# Mutational analysis of a nanobody designed against a Bradyrhizobium response regulator

The surface covered by the nanobody combined exposed hydrophobic side chains, accessible loop backbone and positively charged arginines. It belonged to a response regulator receiver domain-containing protein from Bradyrhizobium. All structures and binding outcomes below came from prediction, not from measurement.

Target sequence: MAIDRAPKFIGRPAFSPLRFGDLRTSQGLSPVTIPFIAVVDDDEALCSSLVDLMRSIGYRAEPFASAEAFLVSPNRFGLHCIIADIHMPGMGGLNLLRALHEQGIVTPVVLITALTDKHLDEEAASRGALCLLRKPFEISSLLDHIDRSLRQ

Starting nanobody sequence: QVQLVESGGGLVQAGGSLRLSCAASRYTFGNNIMAWFRRAPGKEREFVAAIPGFNDYTYYADSVKGRFTISRDHAKNTVSLQMNSLRPEDTAVYYCAISDLRYVSSEAEDYDYWGQGTRVTVSA

Co-folded model of the target and the binder:
Amino acid sequence: MAIDRAPKFIGRPAFSPLRFGDLRTSQGLSPVTIPFIAVVDDDEALCSSLVDLMRSIGYRAEPFASAEAFLVSPNRFGLHCIIADIHMPGMGGLNLLRALHEQGIVTPVVLITALTDKHLDEEAASRGALCLLRKPFEISSLLDHIDRSLRQ
Amino acid sequence: QVQLVESGGGLVQAGGSLRLSCAASRYTFGNNIMAWFRRAPGKEREFVAAIPGFNDYTYYADSVKGRFTISRDHAKNTVSLQMNSLRPEDTAVYYCAISDLRYVSSEAEDYDYWGQGTRVTVSA
Repeated sequence: MAIDRAPKFIGRPAFSPLRFGDLRTSQGLSPVTIPFIAVVDDDEALCSSLVDLMRSIGYRAEPFASAEAFLVSPNRFGLHCIIADIHMPGMGGLNLLRALHEQGIVTPVVLITALTDKHLDEEAASRGALCLLRKPFEISSLLDHIDRSLRQ
Repeated sequence: QVQLVESGGGLVQAGGSLRLSCAASRYTFGNNIMAWFRRAPGKEREFVAAIPGFNDYTYYADSVKGRFTISRDHAKNTVSLQMNSLRPEDTAVYYCAISDLRYVSSEAEDYDYWGQGTRVTVSA
């Protein structure tokens, strides 16, 4: 747990971050903001499939083959939700979540995994993940979690 | 309607300690950022510390790191600021604030709900 750590980044990014409730409070009733989803997974086939799924339902989506590539992207500040695999070469999804918090980014993260270790559910929750989904997961479950994160 | 009520302010000698508390009513901590700001006489509000409602990561202004500790208590629906090794320059009205941003901001205009403030005076 990083309770005792002072964060490195206190300041405003180059553009205004999204709010948890901005989609809920829109007065225009038109889609002023299209949800923007990141998919972080070294499995190219799955990453592409999830990006295609997000786009097919009207969202913007961007793939990232690694956590390291995602953490240097300027788009990391403009996301409504992040889908990340726990097990990746280099930095895995649990350490990605920690790194995001150290940058002051609190965008909801859905973790996905092929691993069956029951310990992972508790670890994901303790690090503040929105949820953990095991592969193969129901697409409807993923979409429900994303929809709830966009409406809060 | 959300209400934030600060308490714990007062007069203290330099080197002393105070603990501020902020109680939220009609609002449950969750997808939000709770923060403390302060305003010294003749100055603008400045960021002091923040903590998200859903995890224990903490954020501090450089001027208070190592001296101040922010914490929250879900059972009491409160956020607290423990202030140690107080200096005269810490004299200010301290405000509790809440934001629903997806980013921890040090800018006062990014916070939606504010308490009325509690005065802290640190005498030399």

Residues are numbered sequentially along each chain, without an antibody numbering scheme. In the starting model, the binder's CDR2 loop lay against target His101 and Val106. Its CDR3 loop paired with the backbone of target Gly104 and Val106 and formed salt bridges with target Arg12 and Arg19. Each step mutated the baseline, meaning the best nanobody so far, and was judged against it.

## Step 1. Tryptophan in place of Tyr57

This CDR2 mutation gave a far better predicted binder. Tyrosine had rested against target His101, whereas tryptophan also reached Leu97, Leu100, Val106 and Gly128 and hydrogen-bonded to the backbone of Arg127. The larger ring probably covered this partly hydrophobic patch more fully while supplying a hydrogen bond donor. Elsewhere, binder Asn31 gained a hydrogen bond to the backbone of target Arg151. The variant became the baseline.

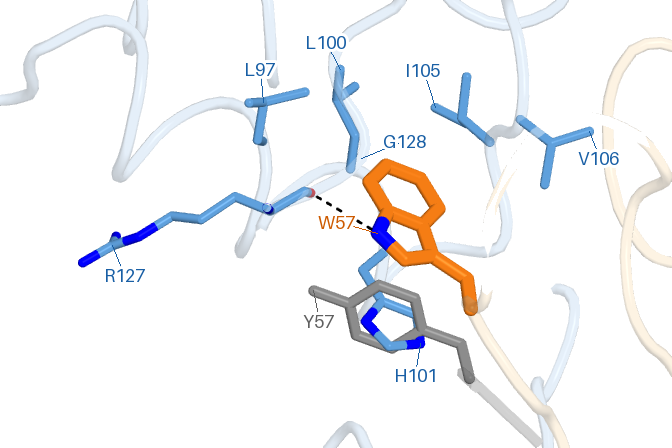
Tryptophan (orange) in place of Tyr57 (gray), with target residues including Leu97, Leu100, His101 and Arg127 (blue). Only one of the repeated predictions is pictured each time, with dashes for its possible hydrogen bonds; the discussion ignores those that don't recur across predictions.

## Step 2. Phenylalanine in place of Trp57

Predicted binding was much weaker with phenylalanine, so Trp57 stayed. The smaller ring still met target His101 and Arg127 and picked up Met1 and Ile3, but lost Leu97, Leu100, Val106 and Gly128. It also lacked a donor for the hydrogen bond to the target backbone. Aromatic character alone appeared insufficient.

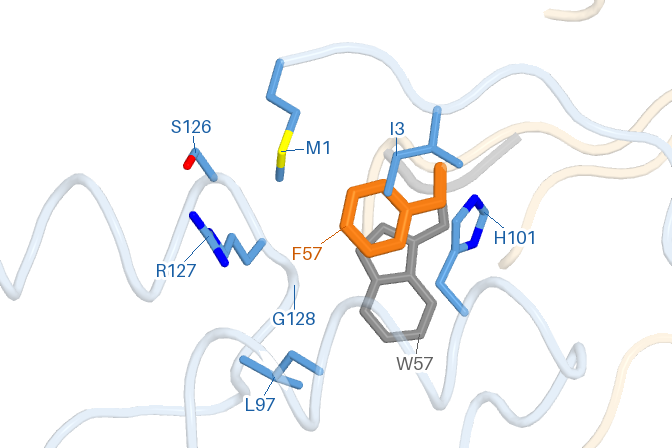
Phenylalanine in place of Trp57, with target Met1, Ile3, His101 and Arg127.

## Step 3. Valine in place of Asp100 and leucine in place of Ser106

Together, these CDR3 mutations outperformed the baseline in silico. Binder Asp100, which by then only grazed target Phe20, gave way to a valine that brushed Leu23 and Arg24. Binder Ser106 had lacked a consistent partner, while leucine lay against target Phe9. The pose shifted, and binder Arg102 gained contact with target Thr107.

Pairing leucine with an aromatic ring may have helped, although neither mutation was tested alone. Both were carried forward alongside Trp57.

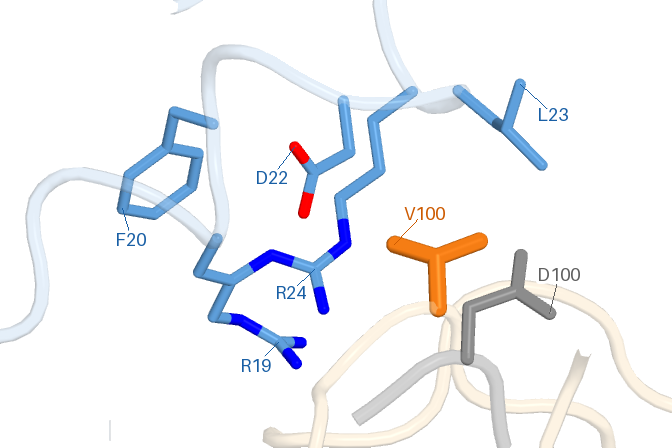
Valine in place of Asp100, with target Arg19, Phe20, Leu23 and Arg24.

## Step 4. Tryptophan in place of Asp110

By the model, this CDR3 variant was far less likely to bind, and it was discarded. Aspartate had formed salt bridges with target Arg12 and Arg19. Tryptophan instead leaned on target Arg12, Pro13 and Pro17, and this packing apparently could not compensate for the lost charge pairing.

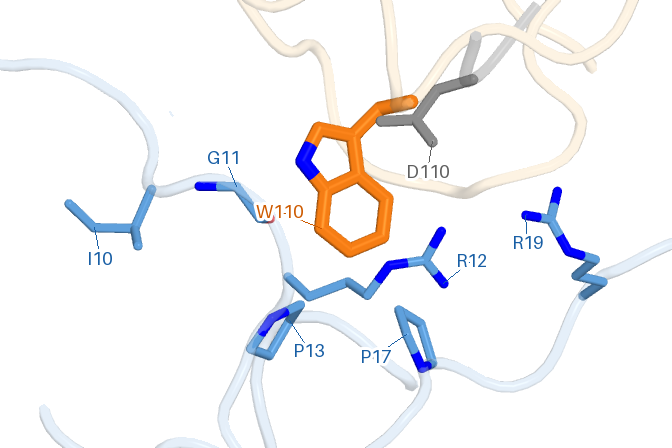
Tryptophan in place of Asp110, with target Arg12, Pro13, Pro17 and Arg19.

## Step 5. Aspartate in place of Phe54

Aspartate at this CDR2 position was predicted to weaken binding greatly and was not kept. Phenylalanine had sat against target Pro108 and Ser149, but the variant could not be placed reliably on the target. Exchanging a nonpolar ring for a charge that is costly to bury was a plausible cause.

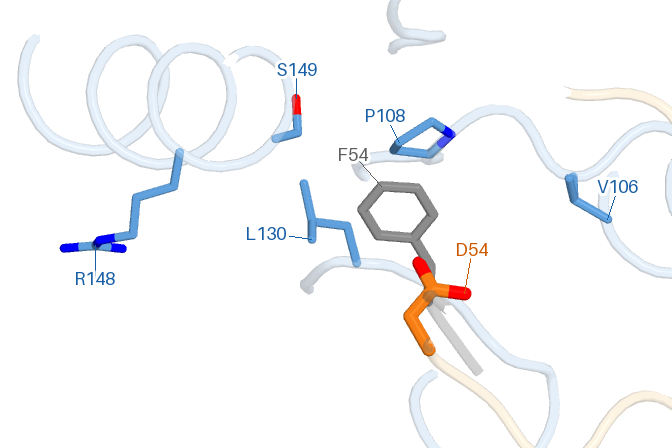
Aspartate in place of Phe54, with target Val106, Pro108 and Ser149.

## Step 6. Valine in place of Tyr103

This CDR3 mutation produced a poorer predicted binder, leaving the baseline unchanged. Tyrosine had spanned target Pro13 and Phe77, whereas valine reached only Phe77. The binder also moved, and its Asp110 lost the salt bridge to target Arg19. The longer aromatic side chain may have helped to position the loop.

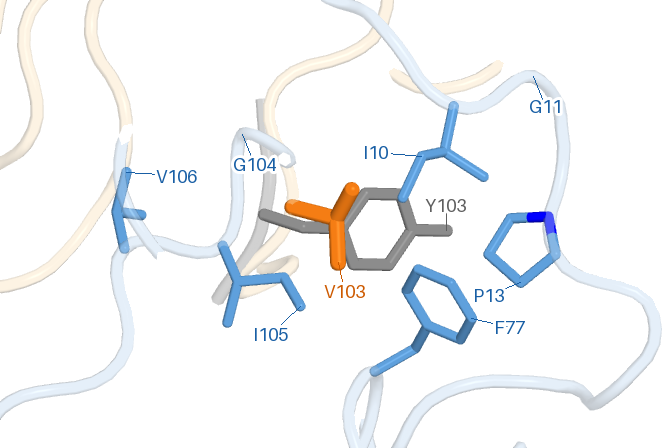
Valine in place of Tyr103, with target Pro13, Phe77 and Gly104.

## Step 7. Leucine in place of Ile33 and glycine in place of Ser99

Predicted binding was essentially unchanged by this pair, which was not adopted. In CDR1, leucine only skimmed target Val106, against which isoleucine had packed. In CDR3, glycine lost serine's marginal contact with target Arg24. New contacts from binder Asn31, Val100 and Val104 to target Ser149, Phe20 and Gly104, respectively, may have offset these losses.

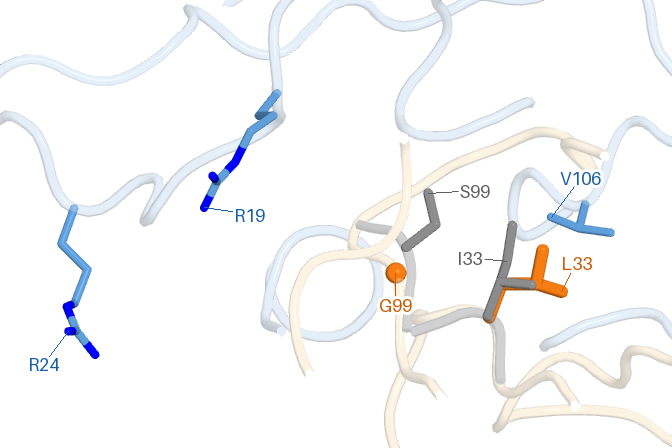
Leucine in place of Ile33 and glycine in place of Ser99, with target Arg19, Arg24 and Val106.

## Step 8. Threonine in place of Phe54

The threonine variant underperformed by a wide margin in silico and was dropped. It kept contact with target Pro108 and added a hydrogen bond to the Val106 backbone, but lost Ser149. Nearby, binder Trp57 lost contact with target Val106 and Gly128, and binder Asn55 lost its hydrogen bond to Gly128. Together with step 5, this suggested that Phe54 supported the seating of CDR2 as a whole.

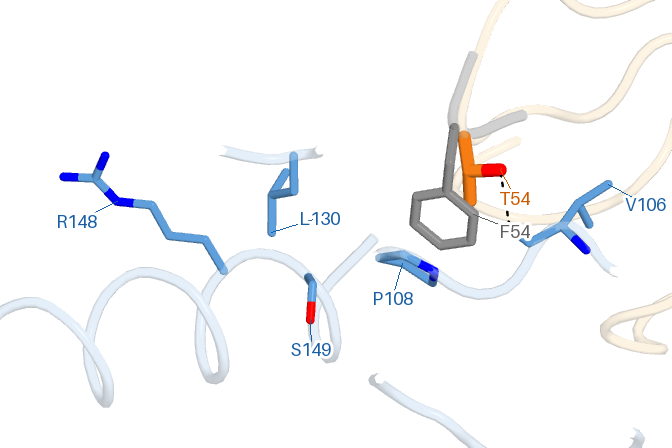
Threonine in place of Phe54, with target Val106, Pro108 and Ser149.

## Step 9. Isoleucine in place of Leu101

This CDR3 mutation was predicted to weaken binding, so leucine remained. Leucine had lain against target Arg24, while isoleucine met Pro17 and Arg19 in an altered pose. Neighbouring binder residues gained contacts, but Asn31 lost its hydrogen bond to target Arg148, and binder Asp110 its salt bridge to target Arg19. Branching closer to the backbone may have redirected the loop at the expense of these polar interactions.

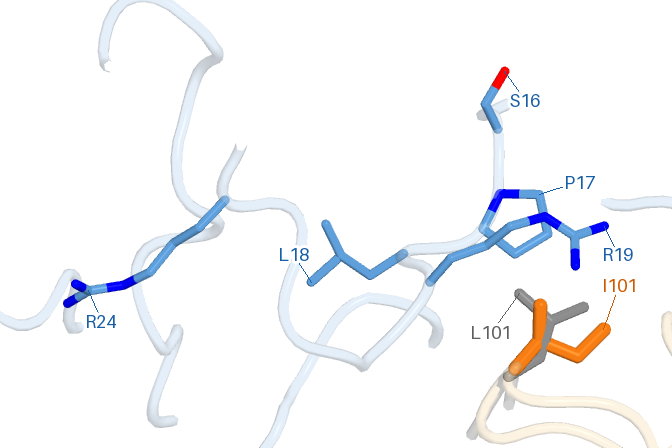
Isoleucine in place of Leu101, with target Pro17, Arg19 and Arg24.

## Step 10. Alanine in place of Leu101 and phenylalanine in place of Val104

This CDR3 double mutant was a far poorer predicted binder and was set aside. In the baseline, binder Leu101 touched target Arg24, and binder Val104 paired backbone to backbone with target Gly104. The variant gave no dependable binding geometry. Lost packing from alanine or crowding from phenylalanine could have contributed, but the effects could not be separated.

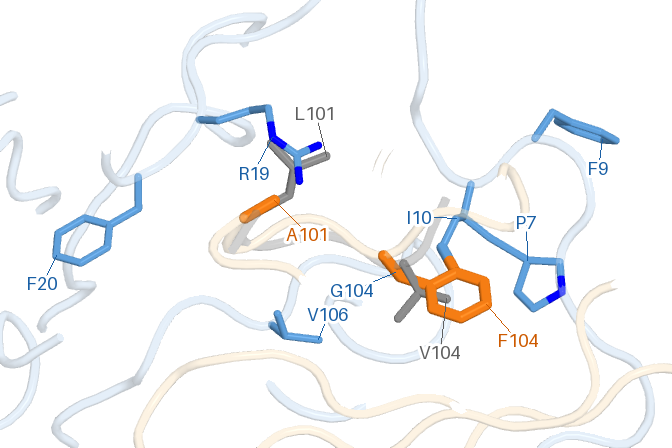
Phenylalanine in place of Val104 and alanine in place of Leu101, with target Phe9, Arg19, Phe20 and Gly104.

## Step 11. Serine in place of Trp57 and aspartate in place of Leu101

With these mutations in CDR2 and CDR3, predicted binding was much weaker, and neither was retained. They removed the ring that covered the patch around target Leu97 and His101, along with the leucine beside target Arg24. The modelled complex was too uncertain to assign new contacts. Losing tryptophan probably mattered, given step 2, but its share was not isolated.

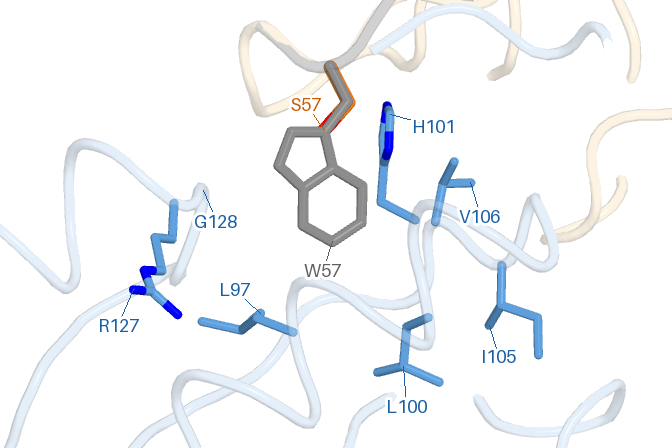
Serine in place of Trp57, with target Leu97, Leu100, His101 and Arg127.

## Step 12. Leucine in place of Trp57

Leucine made the nanobody far less likely to bind, by the model, and was rejected. It preserved contact with target His101, Arg127 and Gly128, but not with Leu97, Leu100 or Val106, and the hydrogen bond to Arg127 disappeared. Binder Asn31, Tyr59 and Arg102 also lost hydrogen bonds to the target backbone. Hydrophobicity seemed inadequate without tryptophan's reach and donor group.

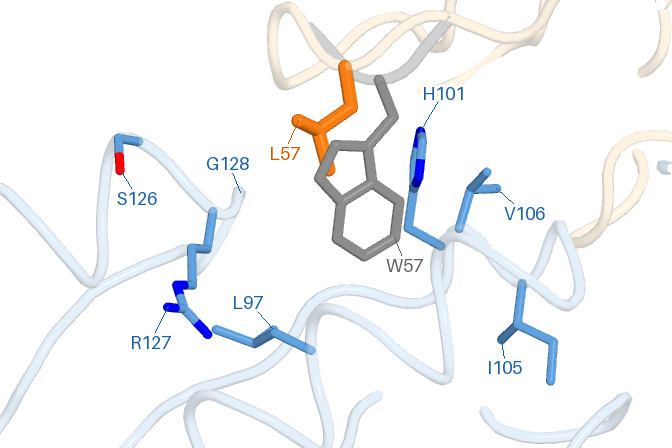
Leucine in place of Trp57, with target Leu97, His101, Arg127 and Gly128.

## Step 13. Tyrosine in place of Ser99

This CDR3 variant greatly underperformed the baseline in silico and went no further. Serine had grazed target Arg24, and tyrosine only grazed Arg19. Despite some new packing elsewhere, binder Asn31 lost its hydrogen bonds to target Arg148 and Arg151, and binder Asp110 its salt bridge to target Arg19. Since glycine had been tolerated within the step 7 pair, added bulk was a likely cause.

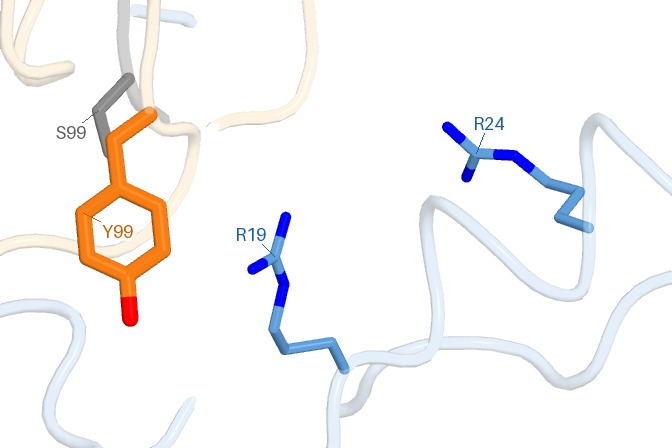
Tyrosine in place of Ser99, with target Arg19 and Arg24.

## Step 14. Phenylalanine in place of Tyr27

This CDR1 variant was about as good a predicted binder as the baseline, which was kept. Neither ring engaged the target consistently, although binder Tyr103 gained contact with target Pro17. The hydroxyl at binder position 27 appeared dispensable.

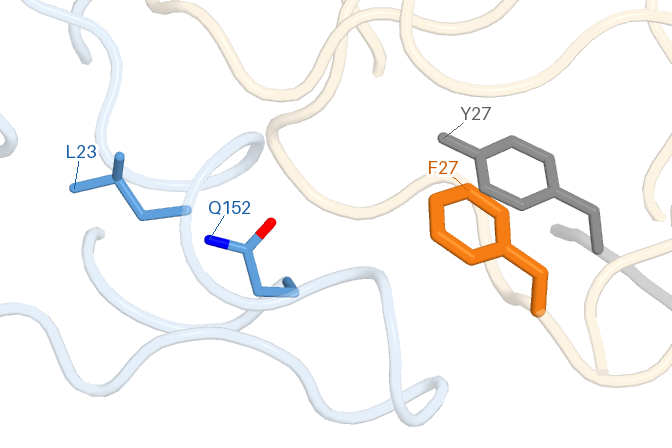
Phenylalanine in place of Tyr27, with target Leu23 and Gln152.

## Step 15. Lysine in place of Pro52

Lysine at this CDR2 position was predicted to weaken binding sharply, and proline stayed. Proline had rested on target Val106, whereas the lysine variant found no well-defined position on the target. A long, charged side chain probably suited this nonpolar contact poorly, and removing proline may also have loosened the loop.

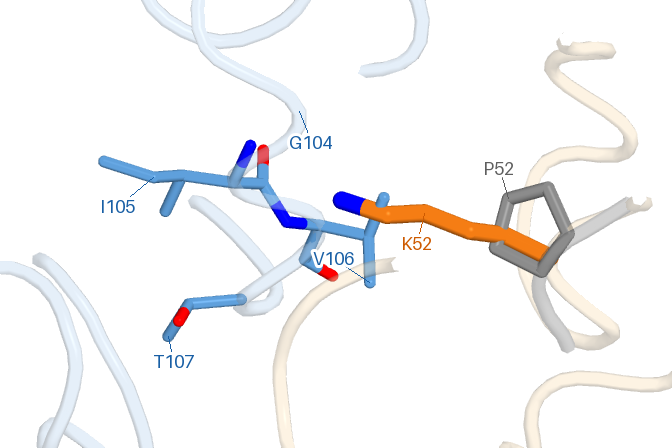
Lysine in place of Pro52, with the variant laid onto the earlier design's pose beside target Gly104, Ile105, Val106 and Thr107.

## Step 16. Valine in place of Leu106 and aspartate in place of Tyr111

These CDR3 mutations yielded a much poorer predicted binder and were not carried forward. Binder Leu106 had contacted target Phe9, while binder Tyr111 had no persistent target partner. No trustworthy arrangement emerged for the variant, so contacts could not settle the cause. Shorter reach toward Phe9 and a change in loop shape were both possible.

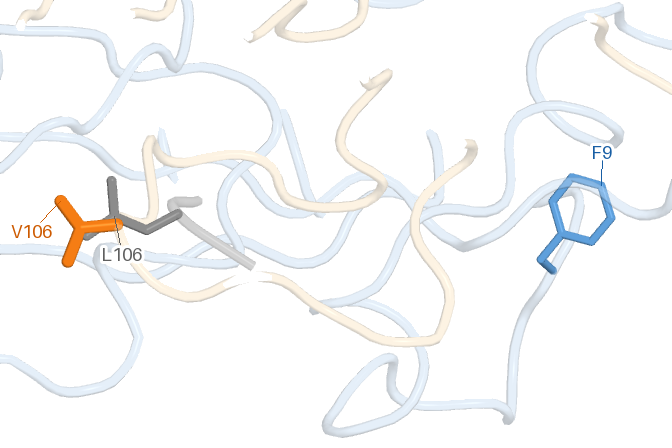
Valine in place of Leu106, with target Phe9.

## Step 17. Glutamine in place of Asp110

Predicted binding was weaker with glutamine at this CDR3 position, and aspartate was retained. The binder repositioned, and hydrogen bonds to target Arg19 replaced the salt bridges with Arg12 and Arg19. The penalty was smaller than with tryptophan in step 4, suggesting that a neutral polar group could partly stand in for the charge.

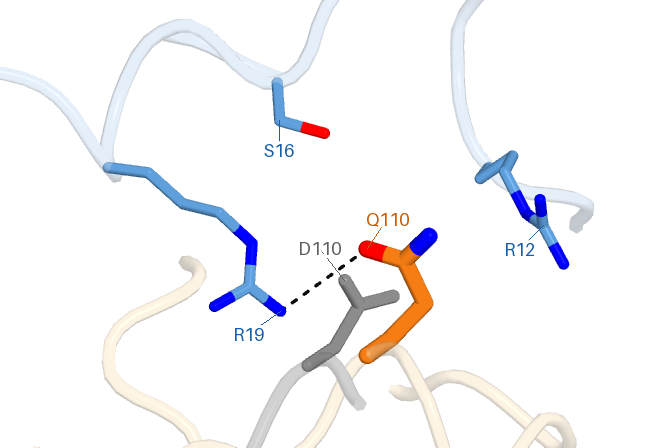
Glutamine in place of Asp110, with target Arg12, Ser16 and Arg19.

## The resulting design

The best design overall was the step 3 baseline, with tryptophan in place of Tyr57, valine in place of Asp100 and leucine in place of Ser106. It was a far better predicted binder than the starting nanobody, and its interface was modelled with confidence.

Final nanobody sequence: QVQLVESGGGLVQAGGSLRLSCAASRYTFGNNIMAWFRRAPGKEREFVAAIPGFNDWTYYADSVKGRFTISRDHAKNTVSLQMNSLRPEDTAVYYCAISVLRYVSLEAEDYDYWGQGTRVTVSA

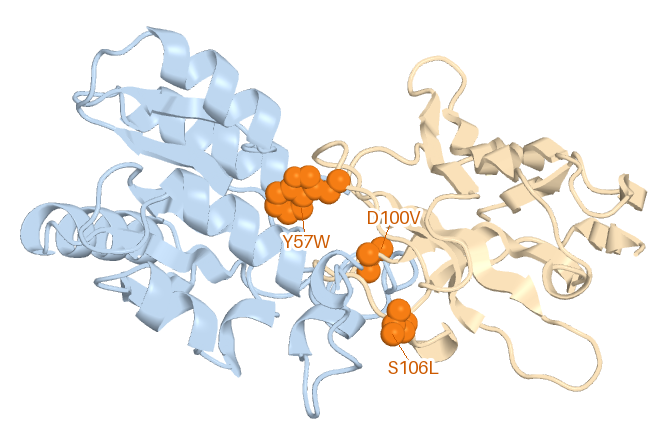
The whole final complex, with the target in pale blue, the binder in pale orange and side chains that differ from the start as orange spheres.

## What the target wants from a binder

In CDR2, the predictions favored tryptophan at position 57, covering target Leu97, Leu100, His101 and Val106 and hydrogen-bonding to the Arg127 backbone. Tyrosine, phenylalanine and leucine all fell far short. They also favored nonpolar rings nearby, with binder Pro52 on target Val106 and binder Phe54 on target Pro108 and Ser149.

In CDR3, they favored a negative charge at position 110, facing target Arg12 and Arg19. Tyrosine was preferred at binder position 103, across target Pro13 and Phe77, and leucine at 101, beside target Arg24. Binder Val100 and Leu106 were favored as a pair, with the leucine against target Phe9. Backbone pairing from binder Arg102 and Val104 to the target loop at Gly104 to Thr107 featured in both the starting and final models.

The predictions argued against smaller residues at binder positions 57 and 103, polar or charged ones at 52 and 54, bulk at 99, and neutral ones at 110. New contacts alone were a poor guide, since several variants gained packing while losing salt bridges or hydrogen bonds and were poorer predicted binders.